# Mutational analysis of a minibinder designed against Cas2

The target is the bacterial CRISPR-associated endonuclease Cas2, which works with Cas1 to acquire new CRISPR spacers.

Target sequence: MYAIAYDLNTDAAERHGAWAKIARVLESHGFCRQQGSVFYGDENTSAMTCARAVLELYDKYPWFWEVVRDMRMLRISEQDDLLAIVPNRLRLDQQDAA

Starting binder, 70 residues: SMIDAFLEEIAEMIGDDSDETPEFMAVYRGILEAAERGGADMRPPMAIVRVLSRHHAREMREARERRAAQ

Predicted structure:
Amino acid sequence: MYAIAYDLNTDAAERHGAWAKIARVLESHGFCRQQGSVFYGDENTSAMTCARAVLELYDKYPWFWEVVRDMRMLRISEQDDLLAIVPNRLRLDQQDAA
Amino acid sequence: SMIDAFLEEIAEMIGDDSDETPEFMAVYRGILEAAERGGADMRPPMAIVRVLSRHHAREMREARERRAAQ
Repeated sequence: MYAIAYDLNTDAAERHGAWAKIARVLESHGFCRQQGSVFYGDENTSAMTCARAVLELYDKYPWFWEVVRDMRMLRISEQDDLLAIVPNRLRLDQQDAA
Repeated sequence: SMIDAFLEEIAEMIGDDSDETPEFMAVYRGILEAAERGGADMRPPMAIVRVLSRHHAREMREARERRAAQ
């Protein structure tokens, strides 16, 4: 499984509407936003999935690398929801545990 | 061309004999050609392709190891 996390130049990103455009491309390749500009794939997400997303960003948006200050591809072999270690009766009905 | 020479280097680093290699190489070429059309510095897209190829090579190796263990 992979995640993609990025940071954009704010002024340039506003000029191009980059946050929505980049997010839409990532979502179309099966990534889901977890927090801000952090997108997680699923168990079927591969390096090819990431490569195809990068290709679409370069192909659709000539400005892409002008706005991206940082982009990380994270291989995730194991992750845990730290709130999941709390017994259910102690979690007080957590509503939005993402 | 510079893209051709670089992609030959990438293919050499990945190794050979994967049915998926032509598909990877087509996507990598697409990234590099799109970046070249945009007039960008070619060093960042080439570095990205190196990272992507390393992950693909590991995935192919791990898949082969899983099959051999069954």

The site on Cas2 is a largely helical surface running from Ala47 and Met48 through Ala51, Arg52 and Leu55 to Tyr58, Asp59 and Trp65. Beside it lie the strand residues Tyr2, Met73 and Arg75. The binder's helix 2 follows the helical surface, while its helix 3 reaches from the target's Tyr58 and Trp65 to the strands.

All structures and binding outcomes described here are computational predictions, not measurements. Each round tests one mutation against the baseline, the best design up to that point.

## Round 1: Gly38Ser

The Gly38Ser variant is expected to bind about as well as the baseline. Gly38, in binder helix 2, has no stable contact with the target, whereas serine rests against the target's Pro62. This small addition at the edge of the site apparently contributes little, and the baseline is unchanged.

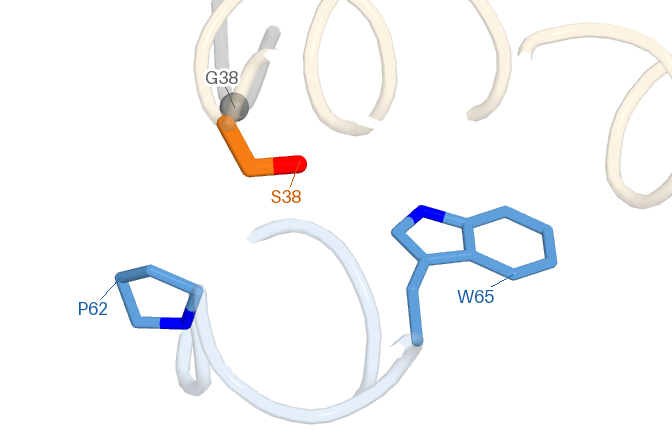
Gly38Ser near the target's Pro62 and Trp65, with the old residue in gray, the new one in orange and target residues in blue. In every panel, a dashed line is a polar contact in that particular model; a bond that most other predictions lack is treated as absent in the text.

## Round 2: Ala35Phe

The predicted effect of Ala35Phe is strongly unfavorable. Ala35, in helix 2, sits against the target's Tyr58, but phenylalanine finds no lasting partner. The binder's Val27, Ile31 and Leu52 also lose contact with the target's Leu55, Val54 and Cys50, respectively. The ring probably cannot fit where a methyl group does and disturbs packing well beyond its own position.

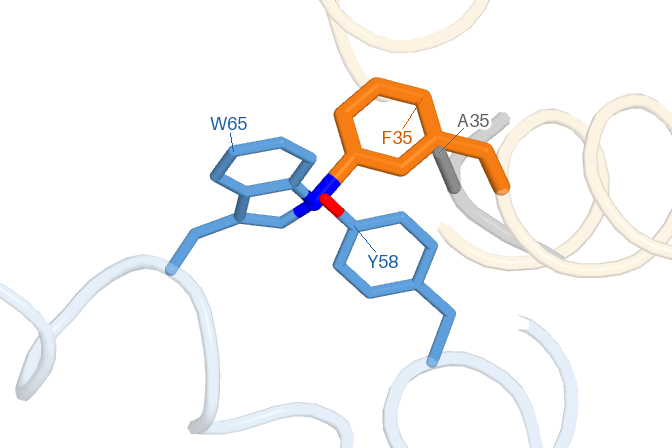
Ala35Phe with the target's Tyr58 and Trp65.

## Round 3: Tyr28Val

In the Tyr28Val variant, the modelled association with the target is stronger than in the baseline. Tyr28, in helix 2, makes no persistent target contact, and valine only grazes the target's Ala51. The larger changes are elsewhere: the binder's Phe24, Ile31 and Ile48 gain contacts with the target's Ala47, Ala51 and Tyr58, respectively, although binder His55 loses its hydrogen bond to target Tyr2. Removing the bulky ring may let the helices settle more closely onto the site. This variant becomes the baseline.

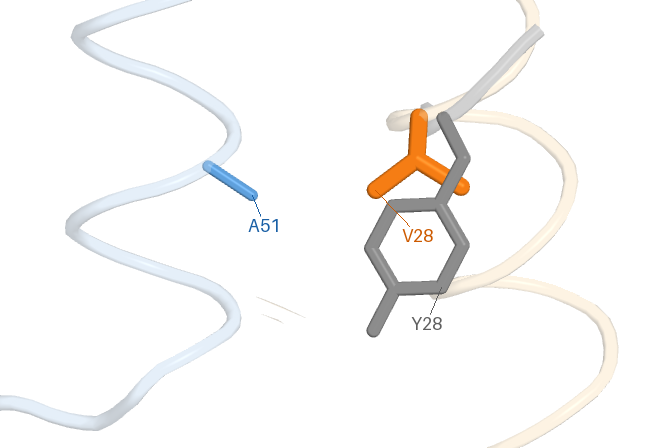
Tyr28Val with the target's Ala51.

## Round 4: Glu62Asp

The binder with Glu62Asp is predicted to bind about as avidly as the baseline. Glu62, in helix 3, forms a salt bridge with the target's Arg75, which the shorter aspartate does not maintain. Binder His55 regains its hydrogen bond to target Tyr2, while binder Ile48 leaves target Tyr58. Either these changes offset one another or the salt bridge is worth little. Glu62 stays.

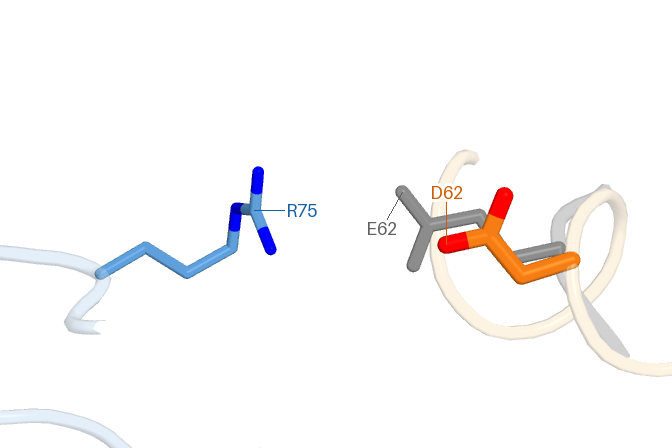
Glu62Asp with the target's Arg75.

## Round 5: Leu52Gln

The Leu52Gln variant is expected to bind less tightly than the baseline. Leu52, in helix 3, fills a nonpolar patch formed by the target's Cys50, Ala51 and Met73. Glutamine keeps the latter two contacts but loses Cys50, and its amide is probably costly to bury without a hydrogen-bonding partner.

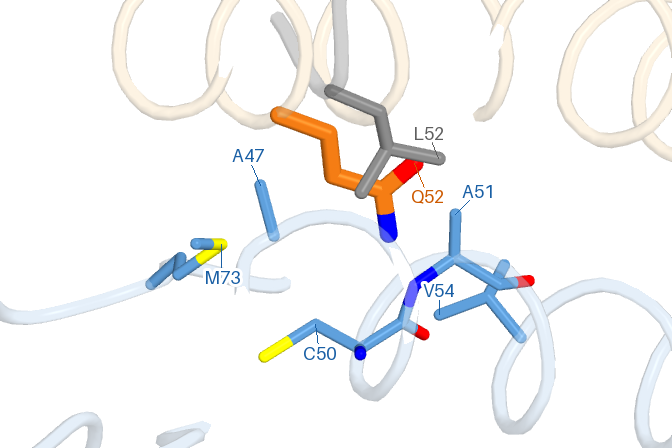
Leu52Gln among the target's Ala47, Cys50, Ala51, Val54 and Met73.

## Round 6: Arg58Pro

In a word, the prediction for Arg58Pro is worse. The binder's Arg58 hydrogen-bonds to the target's Tyr2 and lies against its Arg75, despite their like charges. Proline removes that potential repulsion but gives up both contacts. It also lacks a backbone NH and may distort helix 3, so lost contacts and helix strain cannot be separated here.

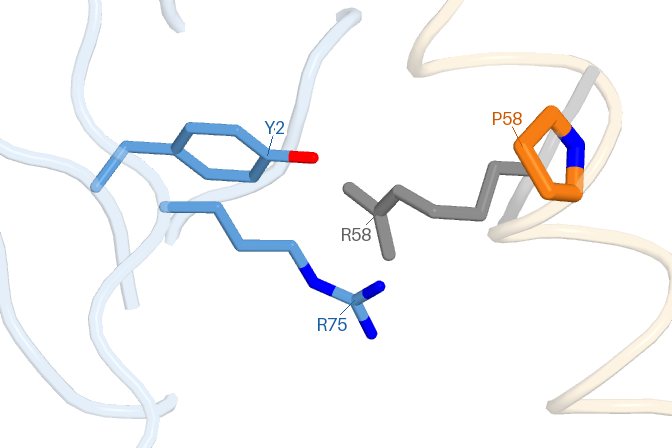
Arg58Pro with the target's Tyr2 and Arg75.

## Round 7: Ala34Val

In the Ala34Val variant, predicted binding is much weaker than in the baseline. Ala34, in helix 2, fits against the target's Tyr58 and Asp59, whereas valine meets Leu55 and Tyr58. Binder Val27 trades the target's Ala51 and Leu55 for Met48, and binder Phe24 loses target Ala47. A few contacts form elsewhere, but the branched side chain appears to unseat this closely fitted helix.

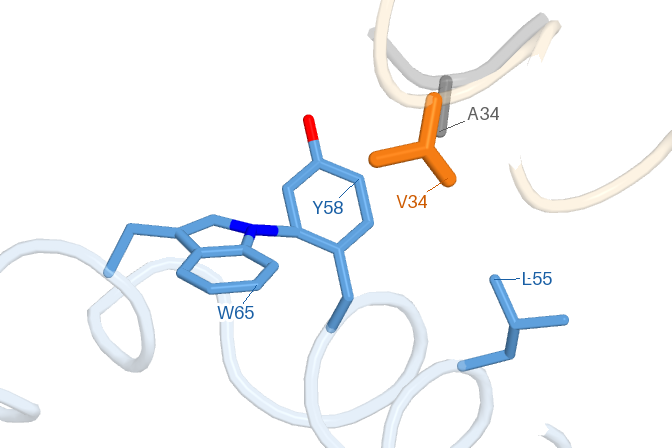
Ala34Val with the target's Leu55, Tyr58 and Trp65, the old binder overlaid on the new pose.

## Round 8: Ala34Trp

The binder with Ala34Trp is predicted to bind less avidly than the baseline. Tryptophan retains alanine's contacts with the target's Tyr58 and Asp59, but binder Arg37 loses its salt bridge to Asp59 and binder Ile48 loses Tyr58. Both replacements suggest crowding at position 34. Tryptophan costs less than valine, however, so shape probably matters as well as volume.

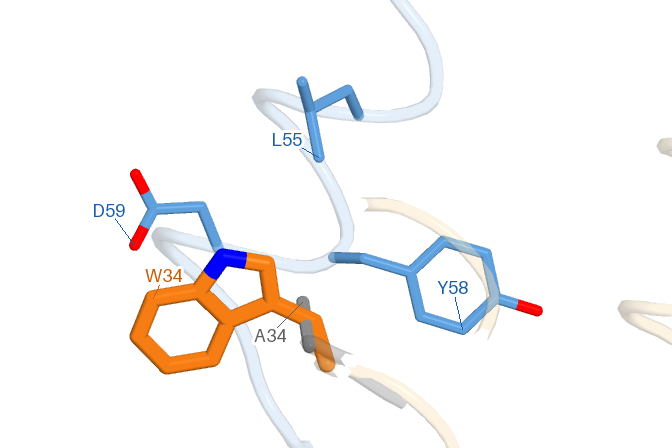
Ala34Trp with the target's Leu55, Tyr58 and Asp59.

## Round 9: Pro45Leu

The Pro45Leu variant is expected to bind far less tightly than the baseline. Pro45, early in helix 3, lies against the target's Tyr58, and leucine reaches Trp65 as well. Yet the binder's Ile31 and Ala34 both lose Tyr58, and its Val27 loses the target's Leu55. The longer side chain seems to gain its contact at the expense of helix 2.

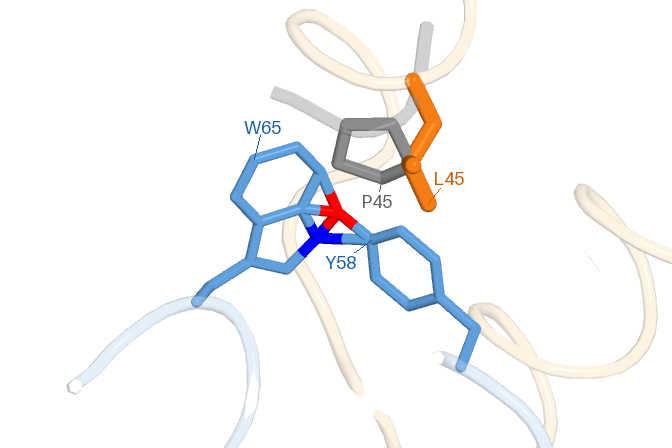
Pro45Leu with the target's Tyr58 and Trp65.

## Round 10: Glu23Met

The computed effect of Glu23Met is essentially neutral. Glu23, in helix 2, touches the target's Met48 and forms a salt bridge with its Arg52. Methionine keeps only the Met48 contact, which binder Val27 now shares. Nonpolar packing may compensate for the lost charge pair. The baseline is retained.

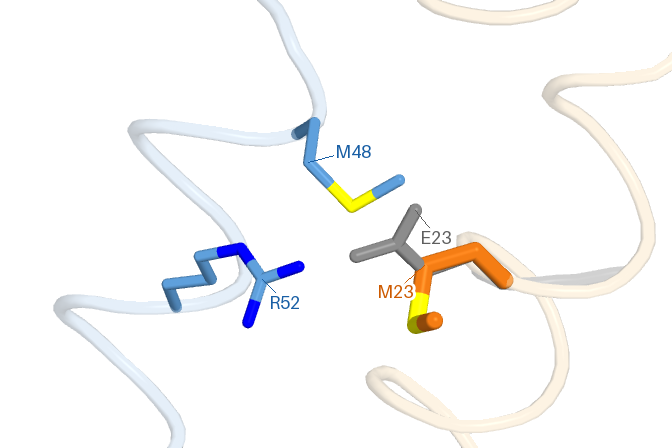
Glu23Met with the target's Met48 and Arg52.

## Round 11: Glu59Phe

In the Glu59Phe variant, the modelled association is much weaker than in the baseline. Glu59, in helix 3, lies against the target's Ser46 and hydrogen-bonds to its Tyr2 and the backbone of its Ala47. Phenylalanine touches the target's Tyr2, Ser46 and Arg75 but can make neither bond. Target Tyr2 switches hydrogen-bonding partner from binder Arg58 to His55, and binder Arg66 approaches the like-charged target Arg75. The carboxylate appears to anchor this polar corner.

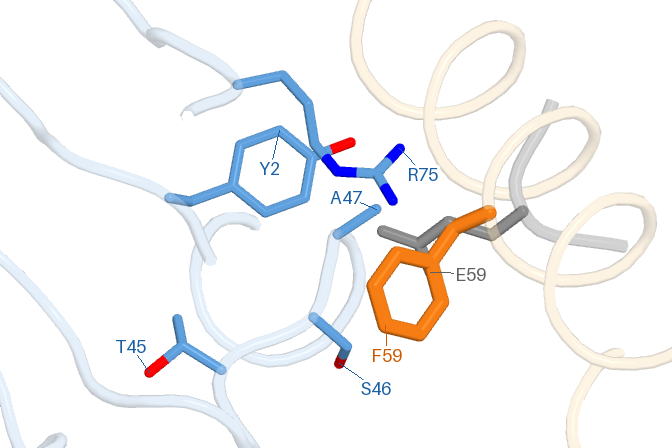
Glu59Phe with the target's Tyr2, Thr45, Ser46, Ala47 and Arg75.

## Round 12: Glu59Tyr

The binder with Glu59Tyr is predicted to bind less avidly than the baseline. Tyrosine touches the same target residues as phenylalanine and likewise forfeits glutamate's hydrogen bonds. In both variants, the binder's Phe24 and Ile31 lose the target's Ala47 and Ala51, respectively. The penalty is smaller here, perhaps because the hydroxyl better suits polar surroundings or because Phe24 picks up Ala51.

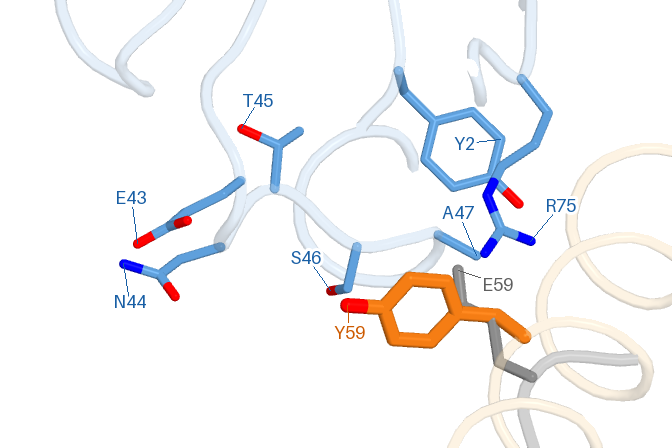
Glu59Tyr with the target's Tyr2, Glu43, Asn44, Thr45, Ser46, Ala47 and Arg75.

## Round 13: Gly38Thr

The Gly38Thr variant is expected to bind about as well as the baseline. Gly38 now brushes the target's Pro62, and threonine makes fuller contact. As with serine, the rim of the site seems to accept a small side chain without rewarding it. Glycine remains.

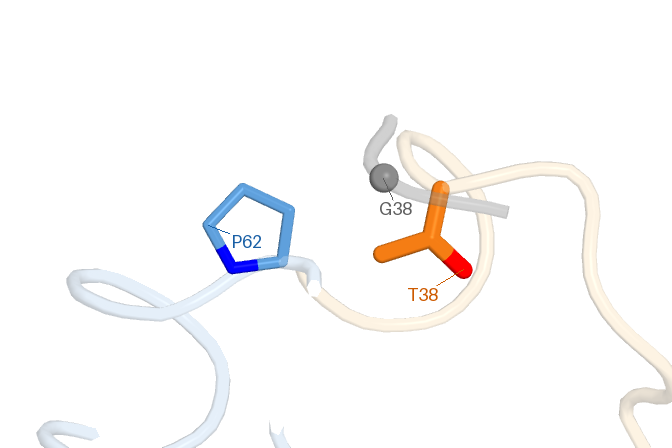
Gly38Thr with the target's Pro62.

## Round 14: Gly30Arg

In a word, the prediction for Gly30Arg is neutral. Gly30, in helix 2, only skims the target's Leu55. Arginine leans against that residue but forms no salt bridge. Its charged tip can presumably stay in solvent, which would explain why so large a residue is tolerated. The mutation is not carried forward.

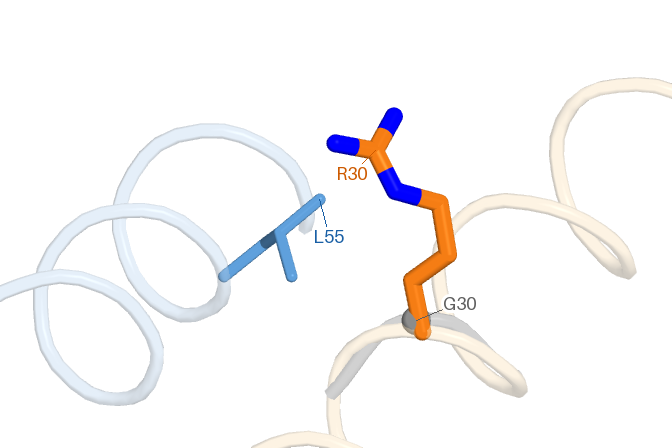
Gly30Arg with the target's Leu55.

## Round 15: Ile31Trp

In the Ile31Trp variant, predicted binding is far weaker than in the baseline. Ile31 sits at the center of helix 2's binding face, against the target's Ala51, Val54, Leu55 and Tyr58. With tryptophan, no reliable bound arrangement emerges, so new contacts cannot be assigned. The indole is most likely too large for this enclosed space.

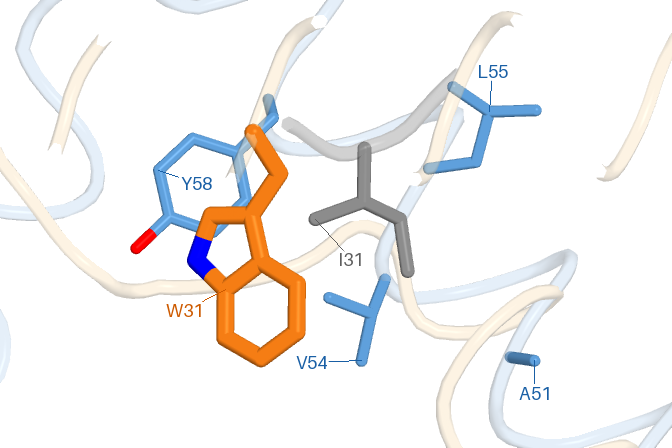
Ile31Trp overlaid on the earlier design's pose, with the target's Ala51, Val54, Leu55 and Tyr58.

## Round 16: Gly38Ser

The binder with Gly38Ser, now in the Tyr28Val background, is predicted to bind about as avidly as the baseline. Serine again rests on the target's Pro62, which glycine only brushes. The agreement between backgrounds supports a minor role for this contact, and the baseline stands.

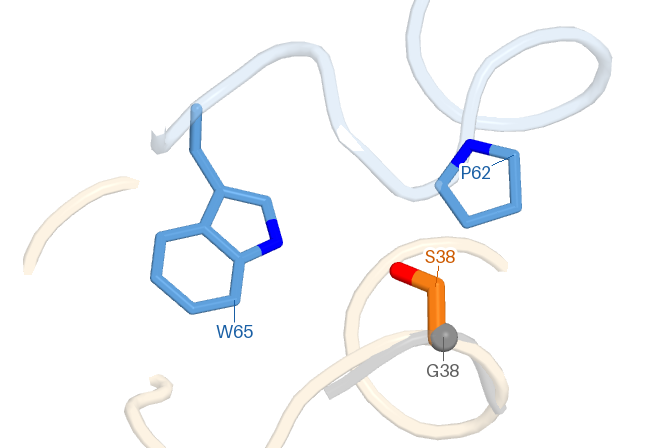
Gly38Ser with the target's Pro62 and Trp65.

## Round 17: Val27Arg

The Val27Arg variant is expected to bind far less tightly than the baseline. Val27, in helix 2, nestles among the target's Ala51, Arg52 and Leu55. With arginine the binder shifts, and the new side chain only glances off the target's Leu55, Glu56 and Asp59. Binder Phe24 moves from the target's Ala47 to Ala51 and Leu55, and a new salt bridge between binder Glu20 and target Arg52 does not compensate. A long cation probably cannot be housed in this largely nonpolar spot beside another arginine.

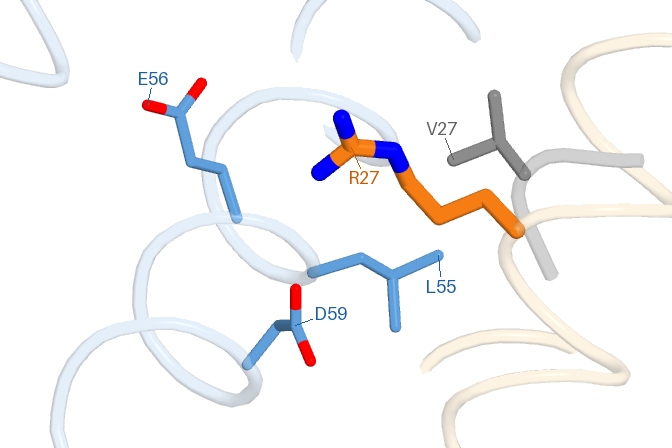
Val27Arg with the target's Leu55, Glu56 and Asp59, the old binder overlaid on the new pose.

## Round 18: Phe24Asp

The computed effect of Phe24Asp is strongly unfavorable. Phe24, in helix 2, covers the target's Ala47 and Met48, while aspartate reaches only Met48. The neighboring binder Glu23 loses both Met48 and its salt bridge to target Arg52. Placing a short, charged group on this hydrophobic surface appears to loosen that end of the helix.

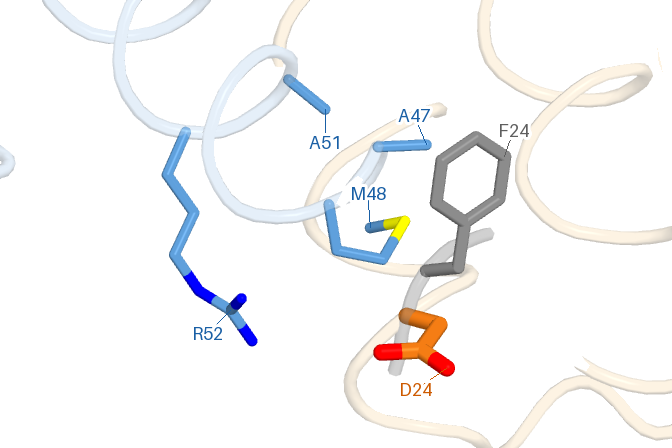
Phe24Asp with the target's Ala47, Met48, Ala51 and Arg52.

## Round 19: Pro44Gln

In the Pro44Gln variant, the modelled association is stronger than in the baseline. Pro44, early in helix 3, simply rests on the target's Trp65. Glutamine preserves that contact and adds hydrogen bonds to the target's Tyr58 and the backbone of Trp65, while binder Val27 gains target Met48. The gain plausibly comes from an amide that reaches polar partners without sacrificing packing. This variant becomes the baseline.

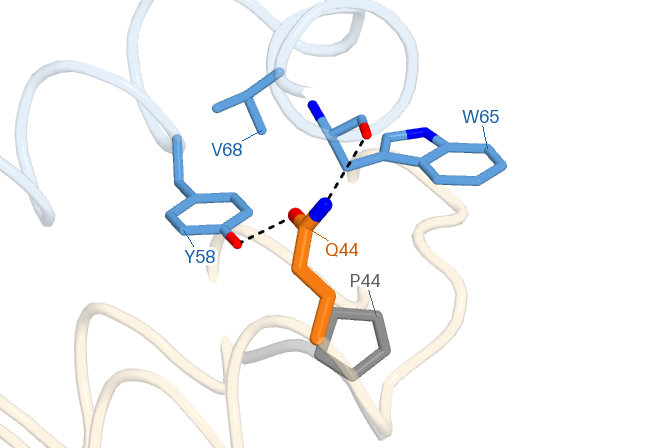
Pro44Gln with the target's Tyr58, Trp65 and Val68.

## Final design: Tyr28Val + Pro44Gln

The best design overall carries Tyr28Val + Pro44Gln. It is predicted to bind far better than the starting binder, and its interface is modelled with confidence.

Final sequence: SMIDAFLEEIAEMIGDDSDETPEFMAVVRGILEAAERGGADMRQPMAIVRVLSRHHAREMREARERRAAQ

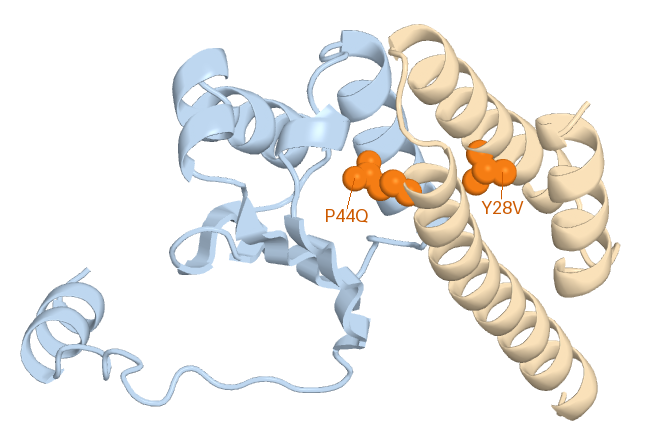
The final complex, with the target in pale blue, the binder in pale orange and the side chains that differ from the start as orange spheres.

## What the predictions favor at this site

The predictions favor a closely fitted hydrophobic face over the target's Ala47 to Tyr58. On the binder, this means a large nonpolar residue at position 24 and aliphatic residues at 27, 31 and 52. Around the target's Tyr58, they favor compact side chains: alanine at binder positions 34 and 35, and proline at 45. Valine is preferred to tyrosine at 28, apparently because it lets neighboring residues pack.

Hydrogen bonds secure the two ends of helix 3. The binder's Gln44 engages the target's Tyr58 and Trp65 backbone, while its Glu59 engages the target's Tyr2 and Ala47 backbone, with binder Arg58 also bonding to Tyr2. The salt bridges from binder positions 23 and 62 appear dispensable individually, and positions 30 and 38 tolerate the substitutions tested without predicted gain.

The changes to avoid are charged or polar groups on the hydrophobic face, added bulk at binder positions 31, 34, 35 and 45, aromatic rings at 59, and proline at 58. A new contact is of little use if making it displaces the packing around it.